# Shaping a nanobody against an archaeal winged-helix protein

The surface covered by this nanobody spans an exposed loop, a pair of strands and the face of a helix, where charged side chains lie among hydrophobic ones. It belongs to the ArnR1-like winged helix-turn-helix domain-containing protein of *Methanobrevibacter arboriphilus*. All structures were computed, and the effect of every mutation was inferred from how the modelled interface was rated, with nothing measured.

Target sequence: MDIKKDFHNEISFIKAGKYRSLIISDINDKFKTPTEISKSLKIPMRETSRALKELKDHDILEVLDETVKKGRLYKLTPKGFEILKILKNNKYF

Starting nanobody: DVQLQASGGGSVQAGGSLRLSCVASQNLYNIYYSGWYRQVPGSQRERVALITRGDSVYAGSVEGRFTISRDNAKNSIYLQMNNLKPEDSAVYYCRADYYNKYWGQGTQVTVSS

Predicted complex (target, then binder):
């Protein structure tokens, strides 16, 4: 099975958003809430939440427990990590 | 591909302890997230615990009773299960996130009243 993907469409998606790459890099291999991300990157909560939803919808992030209403923890998916590696290698950050 | 081999299941009386082990075929240093899920027949798999290099999270139902750990030298992830209850009975699966999400074969835990 070939596990290598070019992720062309996903990279274009990341570059089209103002905060998407920063959020991916800030989470990295940790578990973070929207509040933690907002504070760490100095991004308003509204923009943080919007970007998190968009990244989740593209299977770049996932929520640990969908039933939690407040203080949801996010992590990168395997796809999210592959994208992070590509962004770092191309010095997008 | 990562291969995961889980072991340590068995039968125990309520209040007892078990320790689950999961050996990975790849160096754990390269695995971003790993942990344990469990499944009762007819239900979806549920998260029990996840661990990274320096962080861990637990399901509310097991917090304070279960402890997840990693030993990178042995390429192993452990779940120490104390004060077991009948509702902890399930097939337990280890998981690793690398290039994909990988699952081990389950190990049965049965807790009797």
């Amino acid at each position: 099975m070939d596990i290598k993907k070019d992720f062309h469409n996903e990279i274009s998606f990341i570059k089209a958003g103002k905060y998407r790459s920063l959020i991916i890099s800030d989470i990295n291999d940790k578990f973070k809430t929207p509040t933690e991300i907002s504070k760490s990157l100095k991004i308003p909560m509204r923009e943080t939440s919007r970007a998190l939803k968009e990244l989740k919808d593209h299977d770049i992030l996932e929520v640990l427990d969908e039933t939690v209403k407040k203080g949801r923890l996010y992590k990168l998916t395997p796809k999210g990590f592959e994208i992070l590696k590509i962004l770092k290698n191309n010095k997008y950050f | 591909d990562v291969q995961l081999q889980a072991s340590g299941g068995g039968s125990v009386q309520a209040g007892g302890s078990l320790r689950l082990s999961c050996v990975a075929s790849q160096n754990l240093y390269n695995i971003y997230y790993s942990g344990w899920y469990r499944q009762v027949p007819g239900s979806q798999r549920e998260r029990v615990a996840l661990i990274t290099r320096g962080d861990s999270v637990y399901a509310g139902s097991v917090e304070g009773r279960f402890t997840i750990s990693r030993d990178n030298a042995k390429n192993s992830i452990y779940l120490q299960m104390n004060n077991l209850k009948p509702e902890d009975s399930a097939v337990y699966y280890c998981r690793a996130d690398y290039y994909n999400k990988y699952w081990g074969q389950g190990t049965q835990v049965t807790v009797s009243s």

Residues are numbered sequentially along each chain, not by an antibody scheme. In the starting model, the binder's CDR1 and CDR2 met the target loop from Asn28 to Phe31, and CDR1 also reached helical Phe81. CDR3 faced the target's strand residues Glu62 and Lys75 and helical Pro78 and Glu82. Each trial modified the current lead, the best design up to that point, and was judged against it.

## Trial 1: N100D

N100D in CDR3 likely left complex formation unaffected, and was not kept. Asparagine and aspartate alike only grazed the target's Pro78, so the added charge probably had little to act on. A hydrogen bond appeared between binder Thr52 and the backbone of target Asp29, without apparent benefit.

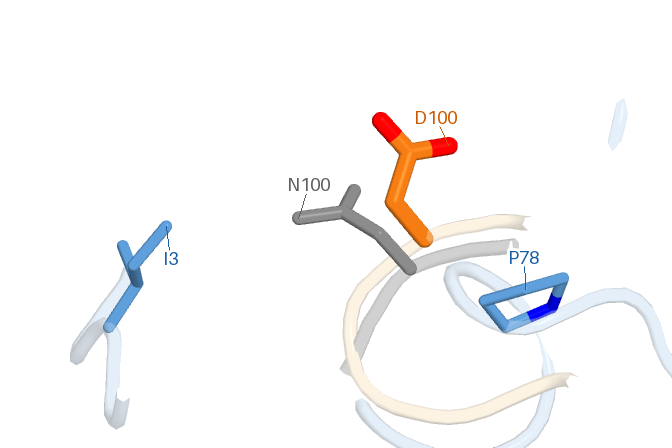
N100D near target Ile3 and Pro78, with the old side chain in gray, the new one in orange and target residues in blue, as in all close-ups. Each close-up shows one of several predicted models, with close polar atoms joined by dashes; the discussion ignores those that don't recur across predictions.

## Trial 2: S56D and V57A

Engineered into CDR2 together, S56D and V57A were predicted to loosen binding, and were dropped. Ser56 had brushed the target's Phe31, while Val57 had rested against Phe31 and Leu64. The variant could not be placed reliably on the target. Either a shrunken hydrophobic contact or a new charge beside a greasy patch could have been responsible.

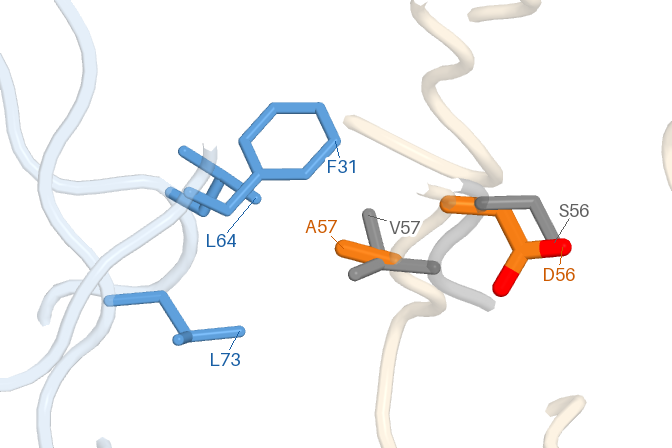
S56D and V57A with target Phe31, Leu64 and Leu73.

## Trial 3: S56A

The modelled grip of the S56A variant neither tightened nor loosened, so the current lead stood. Alanine gave up serine's faint contact with target Phe31, and the binder's framework Arg47 settled against target Leu64. The serine hydroxyl seemed dispensable, although this did not reveal whether aspartate would be tolerated here.

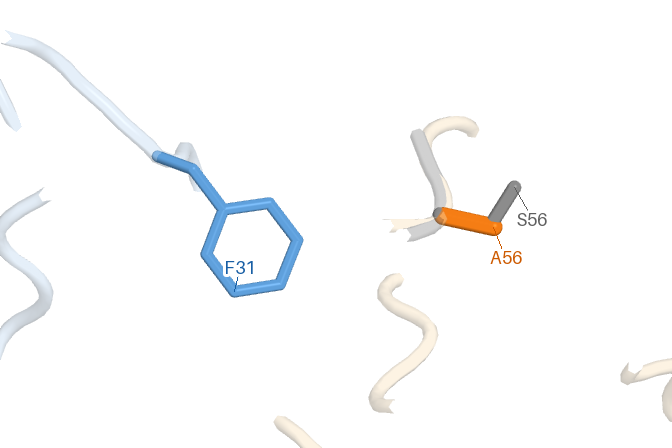
S56A beside target Phe31.

## Trial 4: G54S

G54S in CDR2 produced tighter predicted binding, and the variant became the current lead. Glycine had made no consistent contact, whereas serine lightly touched the target's Asp29 and Lys30. Binder Thr52 also bonded to the Asp29 backbone, and Arg47 met target Leu64, but each of those contacts had already appeared without a gain. Serine is less flexible than glycine and may have steadied CDR2 against the target loop.

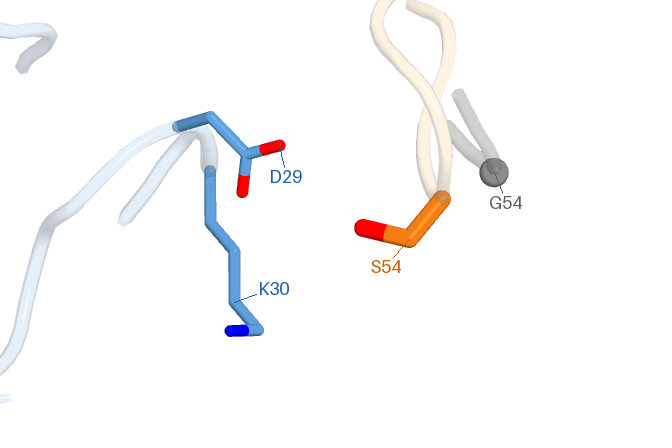
G54S next to target Asp29 and Lys30.

## Trial 5: Y32H

Following Y32H in CDR1, the target was expected to be bound about as well as by the current lead, which was retained. Tyr32 had lain against the target's Phe81 and hydrogen-bonded to its Lys85. Histidine preserved the ring contact but lost the bond, suggesting that a flat ring against Phe81 was the more useful feature.

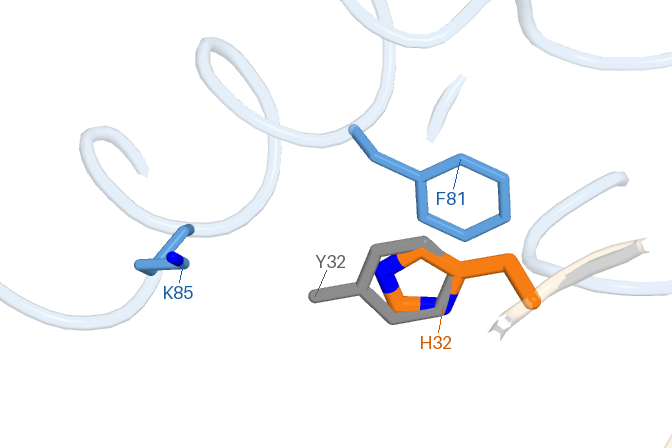
Y32H with target Phe81 and Lys85.

## Trial 6: R53Y

R53Y in CDR2 likely disfavored complex formation, and was rejected. Arg53 had formed a salt bridge with Asp29 in the target loop, which tyrosine only skimmed. A neutral ring cannot balance a carboxylate's charge, so the lost pairing was the probable cause.

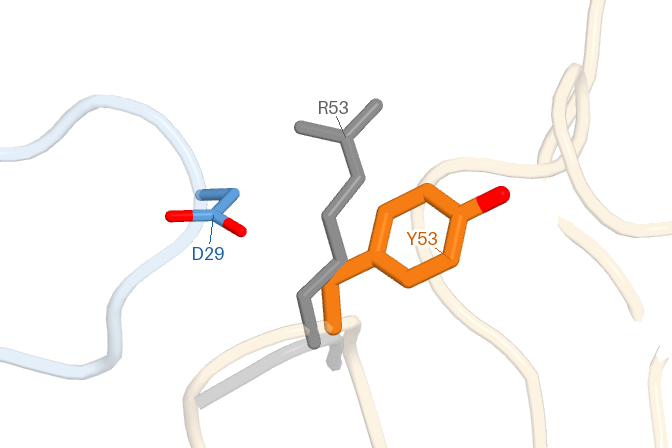
R53Y facing target Asp29.

## Trial 7: V57R

Introduced into the current lead, V57R roughly preserved predicted binding, and was not adopted. Valine had sat against the target's Phe31 and Leu64. In a shifted pose, arginine hydrogen-bonded to the Phe31 backbone, formed a salt bridge with target Glu36 and leaned on Leu73. Binder Tyr37 and Arg47 also engaged target Asp65.

In exchange, binder Asp55 left Phe31, and binder Arg95 lost its salt bridge to target Glu62 while moving away from the like-charged Lys75. The gains and losses apparently cancelled.

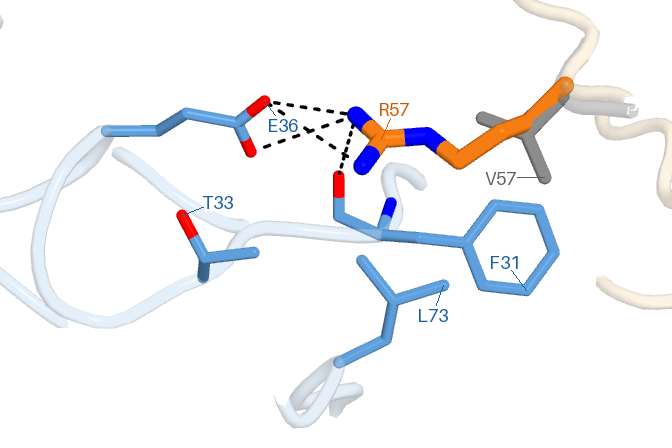
V57R with target Phe31, Thr33, Glu36 and Leu73, the old binder laid onto the new pose.

## Trial 8: Y32F and K101G

With Y32F in CDR1 and K101G in CDR3, the computed grip on the target loosened, and neither mutation was kept. Phe32 stayed on target Phe81 and reached Asp29, but could not hydrogen-bond to Lys85. Gly101 lost lysine's salt bridge to target Glu62 and most of its contact with Pro78. Binder Arg95 also withdrew from Glu62 and Lys75.

Since histidine had shed the Lys85 bond harmlessly, K101G was the likelier cause, though it was not tried alone.

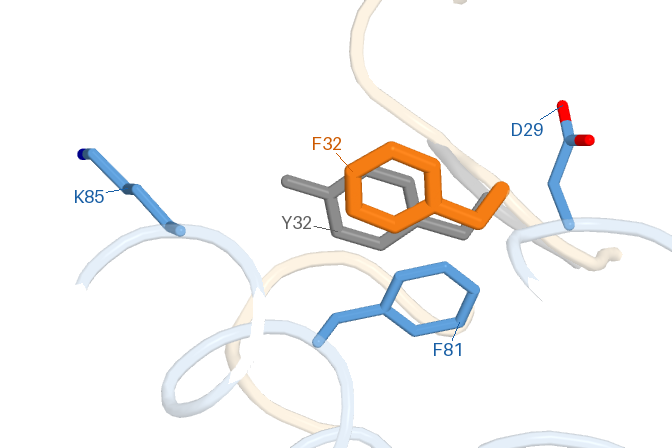
Y32F among target Asp29, Phe81 and Lys85.

## Trial 9: Y32K

Y32K, compared with the current lead, produced much looser predicted binding and was discarded. Tyrosine had contacted the target's Phe81 and Lys85, whereas the lysine variant yielded no dependable pose. Tyrosine, histidine and phenylalanine had all offered Phe81 a ring. A flexible, positive chain probably made a poor substitute, especially near Lys85.

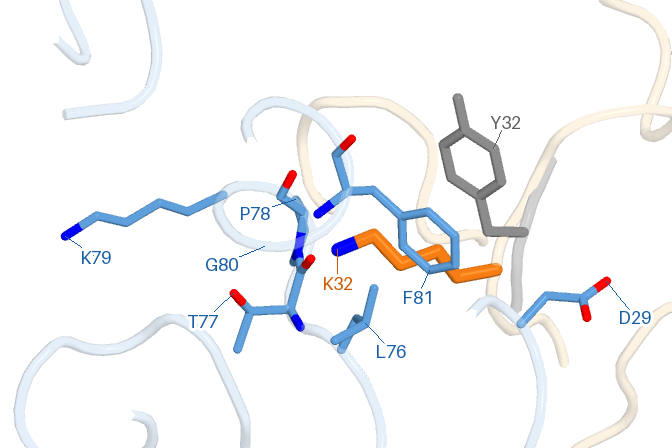
Y32K laid onto the earlier design's pose, with target Asp29 and the stretch from Leu76 to Phe81.

## Trial 10: K101Y

Following K101Y, the target was predicted to be bound better, and this variant took over as the current lead. Tyrosine replaced lysine's salt bridge to target Glu62 with a hydrogen bond and still lay against Pro78. Its broad, rigid ring may have suited the proline better while keeping the glutamate partnered.

Other contacts rearranged too. Binder Tyr33 gained target Lys30, and Leu50 gained Lys75. The binder lost the contacts of Thr52 with the Asp29 backbone, Val57 with Leu64, and Asp97 with Pro78.

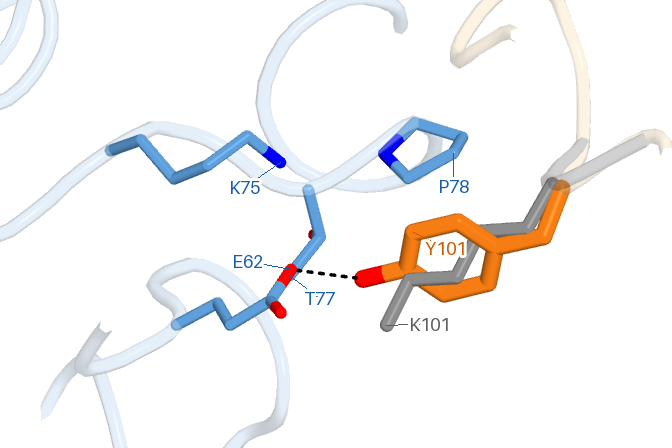
K101Y with target Glu62, Lys75, Thr77 and Pro78.

## Trial 11: V57R

In this background, V57R likely disfavored complex formation, so valine stayed. Valine had been touching the target's Phe31 and Leu73. Arginine touched these and Leu64, but without the Glu36 salt bridge of trial 7. Binder Thr52 regained its bond to the Asp29 backbone, while the Tyr33 and Leu50 contacts gained in trial 10 disappeared. An unpaired charge on a hydrophobic patch may explain why a previously neutral mutation now carried a cost.

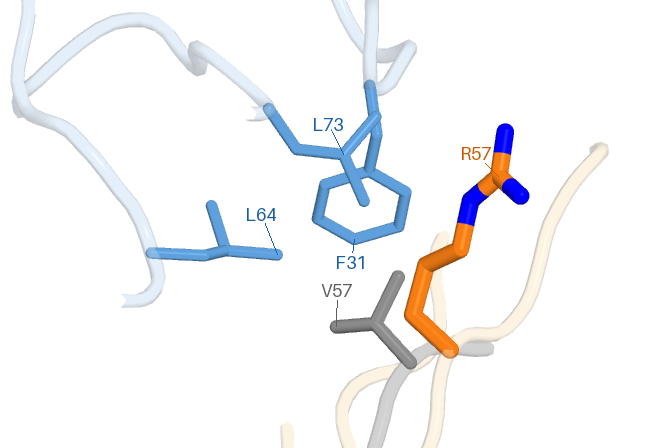
V57R against target Phe31, Leu64 and Leu73.

## Trial 12: R53Y

Engineered into the current lead, R53Y greatly loosened modelled binding and was set aside. The salt bridge to target Asp29 again gave way to a glancing touch. Binder Thr52 closed in on Asp29, and Tyr33 traded target Lys30 for Leu76, but these changes did not compensate. A penalty in both backgrounds strengthened the case for a positive charge at position 53.

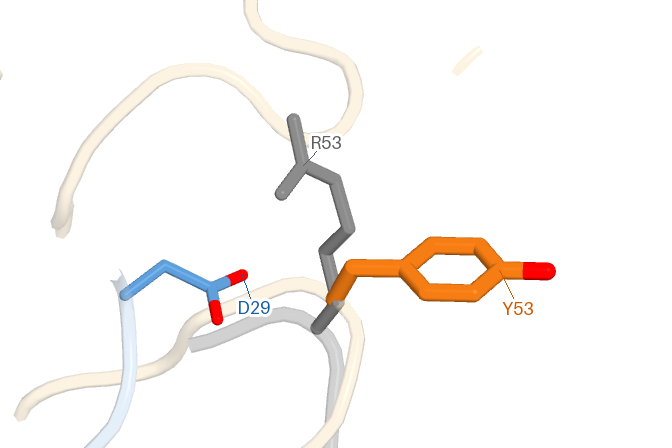
R53Y beside target Asp29.

## Trial 13: Y32H and T52S

The predicted grip of the variant carrying Y32H and T52S tightened, making it the current lead. His32 rested on target Phe81 as tyrosine had. In CDR2, Thr52 had lain against target Phe31, whereas Ser52 sat against Asp29 and hydrogen-bonded to its backbone. Binder Ser54 now bonded to Asp29, and Asp55 to the Phe31 backbone, although Tyr33 lost touch with Lys30.

Removing threonine's methyl group may have let CDR2 fit the target loop more closely. Y32H had been neutral in an earlier background, which hinted at T52S, but the gain could be credited only to the pair.

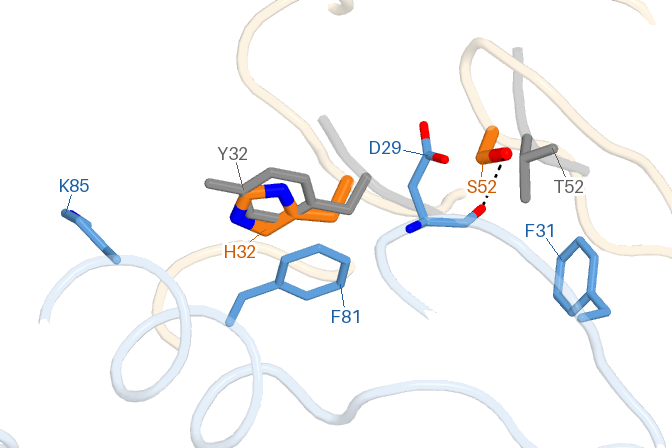
Y32H and T52S with target Asp29, Phe31, Phe81 and Lys85.

## Trial 14: Y98F

Y98F in CDR3 produced essentially equivalent predicted binding, and was not carried forward. Either ring made only marginal contact with target Pro78. The tyrosine hydroxyl had no partner on the target, which probably explains why its removal mattered so little.

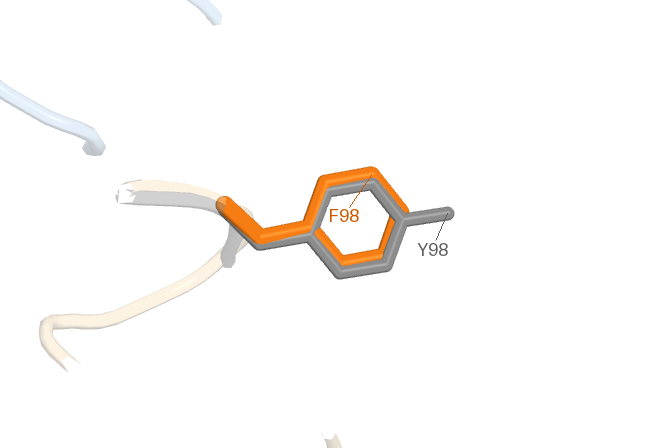
Y98F, with no target residue close enough to be drawn.

## Trial 15: D55W

Following D55W in CDR2, the target was expected to be bound far worse than by the current lead, which stayed in place. Asp55 had nestled against target Phe31 and hydrogen-bonded to its backbone. With tryptophan, no trustworthy pose emerged. Although an aromatic partner for Phe31 might seem attractive, the bulky indole could not accept that hydrogen bond and may have crowded the loop.

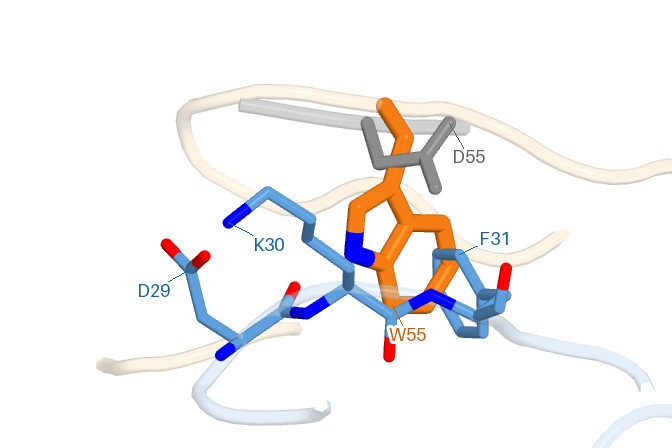
D55W laid onto the earlier design's pose, with target Asp29, Lys30 and Phe31.

## Trial 16: R95H

R95H in CDR3 likely left complex formation about as favorable as before, and was not retained. Arg95 had paired with target Glu62 but also lay near the positive Lys75. Histidine made no lasting target contact, while binder Asp97 regained Pro78. Losing an attraction together with a repulsion may have been an even trade.

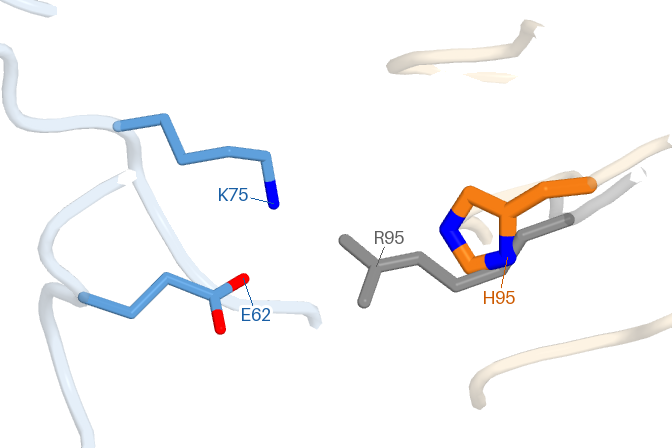
R95H near target Glu62 and Lys75.

## Trial 17: D55T

Placed in the current lead, D55T was computed to loosen binding and was rejected. Threonine lost aspartate's bond to the backbone of target Phe31 and scarcely reached that residue. Neighboring binder Ser54 also lost its bond to target Asp29. With both a small and a large replacement faring poorly, aspartate's shape and carboxylate appeared to support the local hydrogen-bond network.

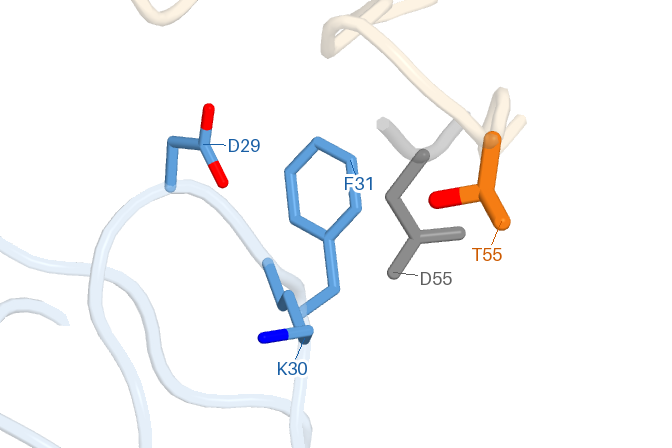
D55T with target Asp29, Lys30 and Phe31.

## Trial 18: L50V and D97N

With L50V in CDR2 and D97N in CDR3, the modelled grip loosened sharply, and both were abandoned. Leu50 had spanned the target's Phe31, Leu64 and Lys75, but the shorter valine reached only Phe31. Asp97 had formed a salt bridge with Lys75 despite lying near the negative Glu62. Neutral Asn97 lost attraction and repulsion alike, and rested on target Pro78. Lys75 was thus deprived of both packing and charge pairing, though each mutation's share of the penalty remained unknown.

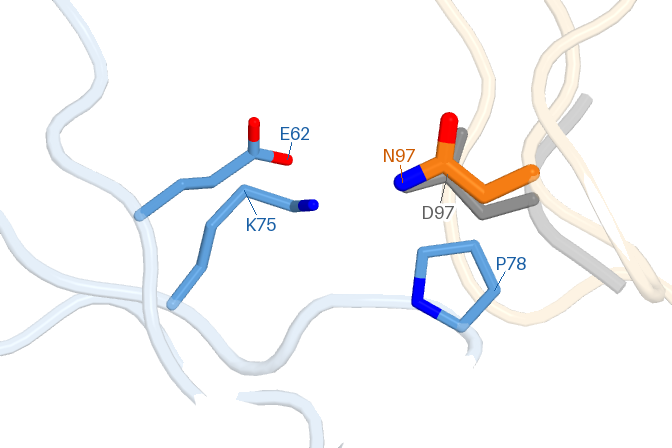
D97N with target Glu62, Lys75 and Pro78.

## Trial 19: Y101R

Y101R, compared with the current lead, produced about equal predicted binding, so tyrosine remained. Tyr101 had hydrogen-bonded to target Glu62 and lain against both it and Pro78. Arginine formed salt bridges with Glu62 and target Asp59 while keeping the Pro78 contact, and binder Asp97 also met Pro78. Tyrosine and arginine share a flat, hydrogen-bonding end that lysine lacks, which may have mattered more than charge.

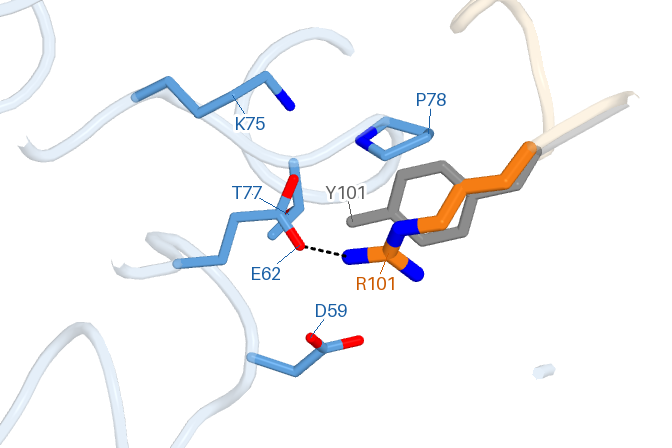
Y101R with target Asp59, Glu62, Lys75, Thr77 and Pro78.

## The resulting design

The best design came from trial 13 and carried Y32H, T52S, G54S and K101Y. It was predicted to bind far better than the starting nanobody, and its interface was modelled with confidence.

Final nanobody: DVQLQASGGGSVQAGGSLRLSCVASQNLYNIHYSGWYRQVPGSQRERVALISRSDSVYAGSVEGRFTISRDNAKNSIYLQMNNLKPEDSAVYYCRADYYNYYWGQGTQVTVSS

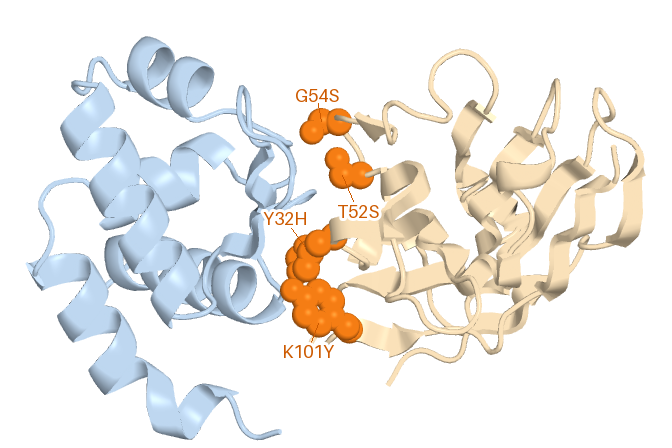
The final complex, with the target in pale blue, the binder in pale orange and side chains that differ from the start as orange spheres.

## What this target wants from a binder

Along the target loop from Asn28 to Phe31, the predictions favored compact polar side chains: the binder's Ser52, Ser54 and Asp55 hydrogen-bonded to Asp29 and the loop backbone. Binder Tyr33, never varied, also bonded to that backbone while reaching target Lys75 and Phe81. Arginine was preferred to tyrosine at binder position 53, although its salt bridge to Asp29 was not among the final model's consistent contacts.

The target's Phe31, Leu64 and Leu73 were well served by the binder's hydrophobic Leu50 and Val57, and target Phe81 by a ring at binder position 32. At the target's Glu62 and Pro78, the models favored a large, flat, hydrogen-bonding residue at binder position 101, either tyrosine or arginine. Binder Asp97 supplied a countercharge for target Lys75. Binder positions 56, 95, 98 and 100 tolerated the single mutations tried.

The predictions argued against lysine at binder position 32, tyrosine at 53, tryptophan or threonine at 55, and an unpaired arginine at 57. They also disfavored shortening Leu50 while neutralizing Asp97, and the pairings of S56D with V57A and Y32F with K101G. Overall, they favored a close polar fit to the loop, hydrophobic cover beside it and charges placed where a partner awaited them.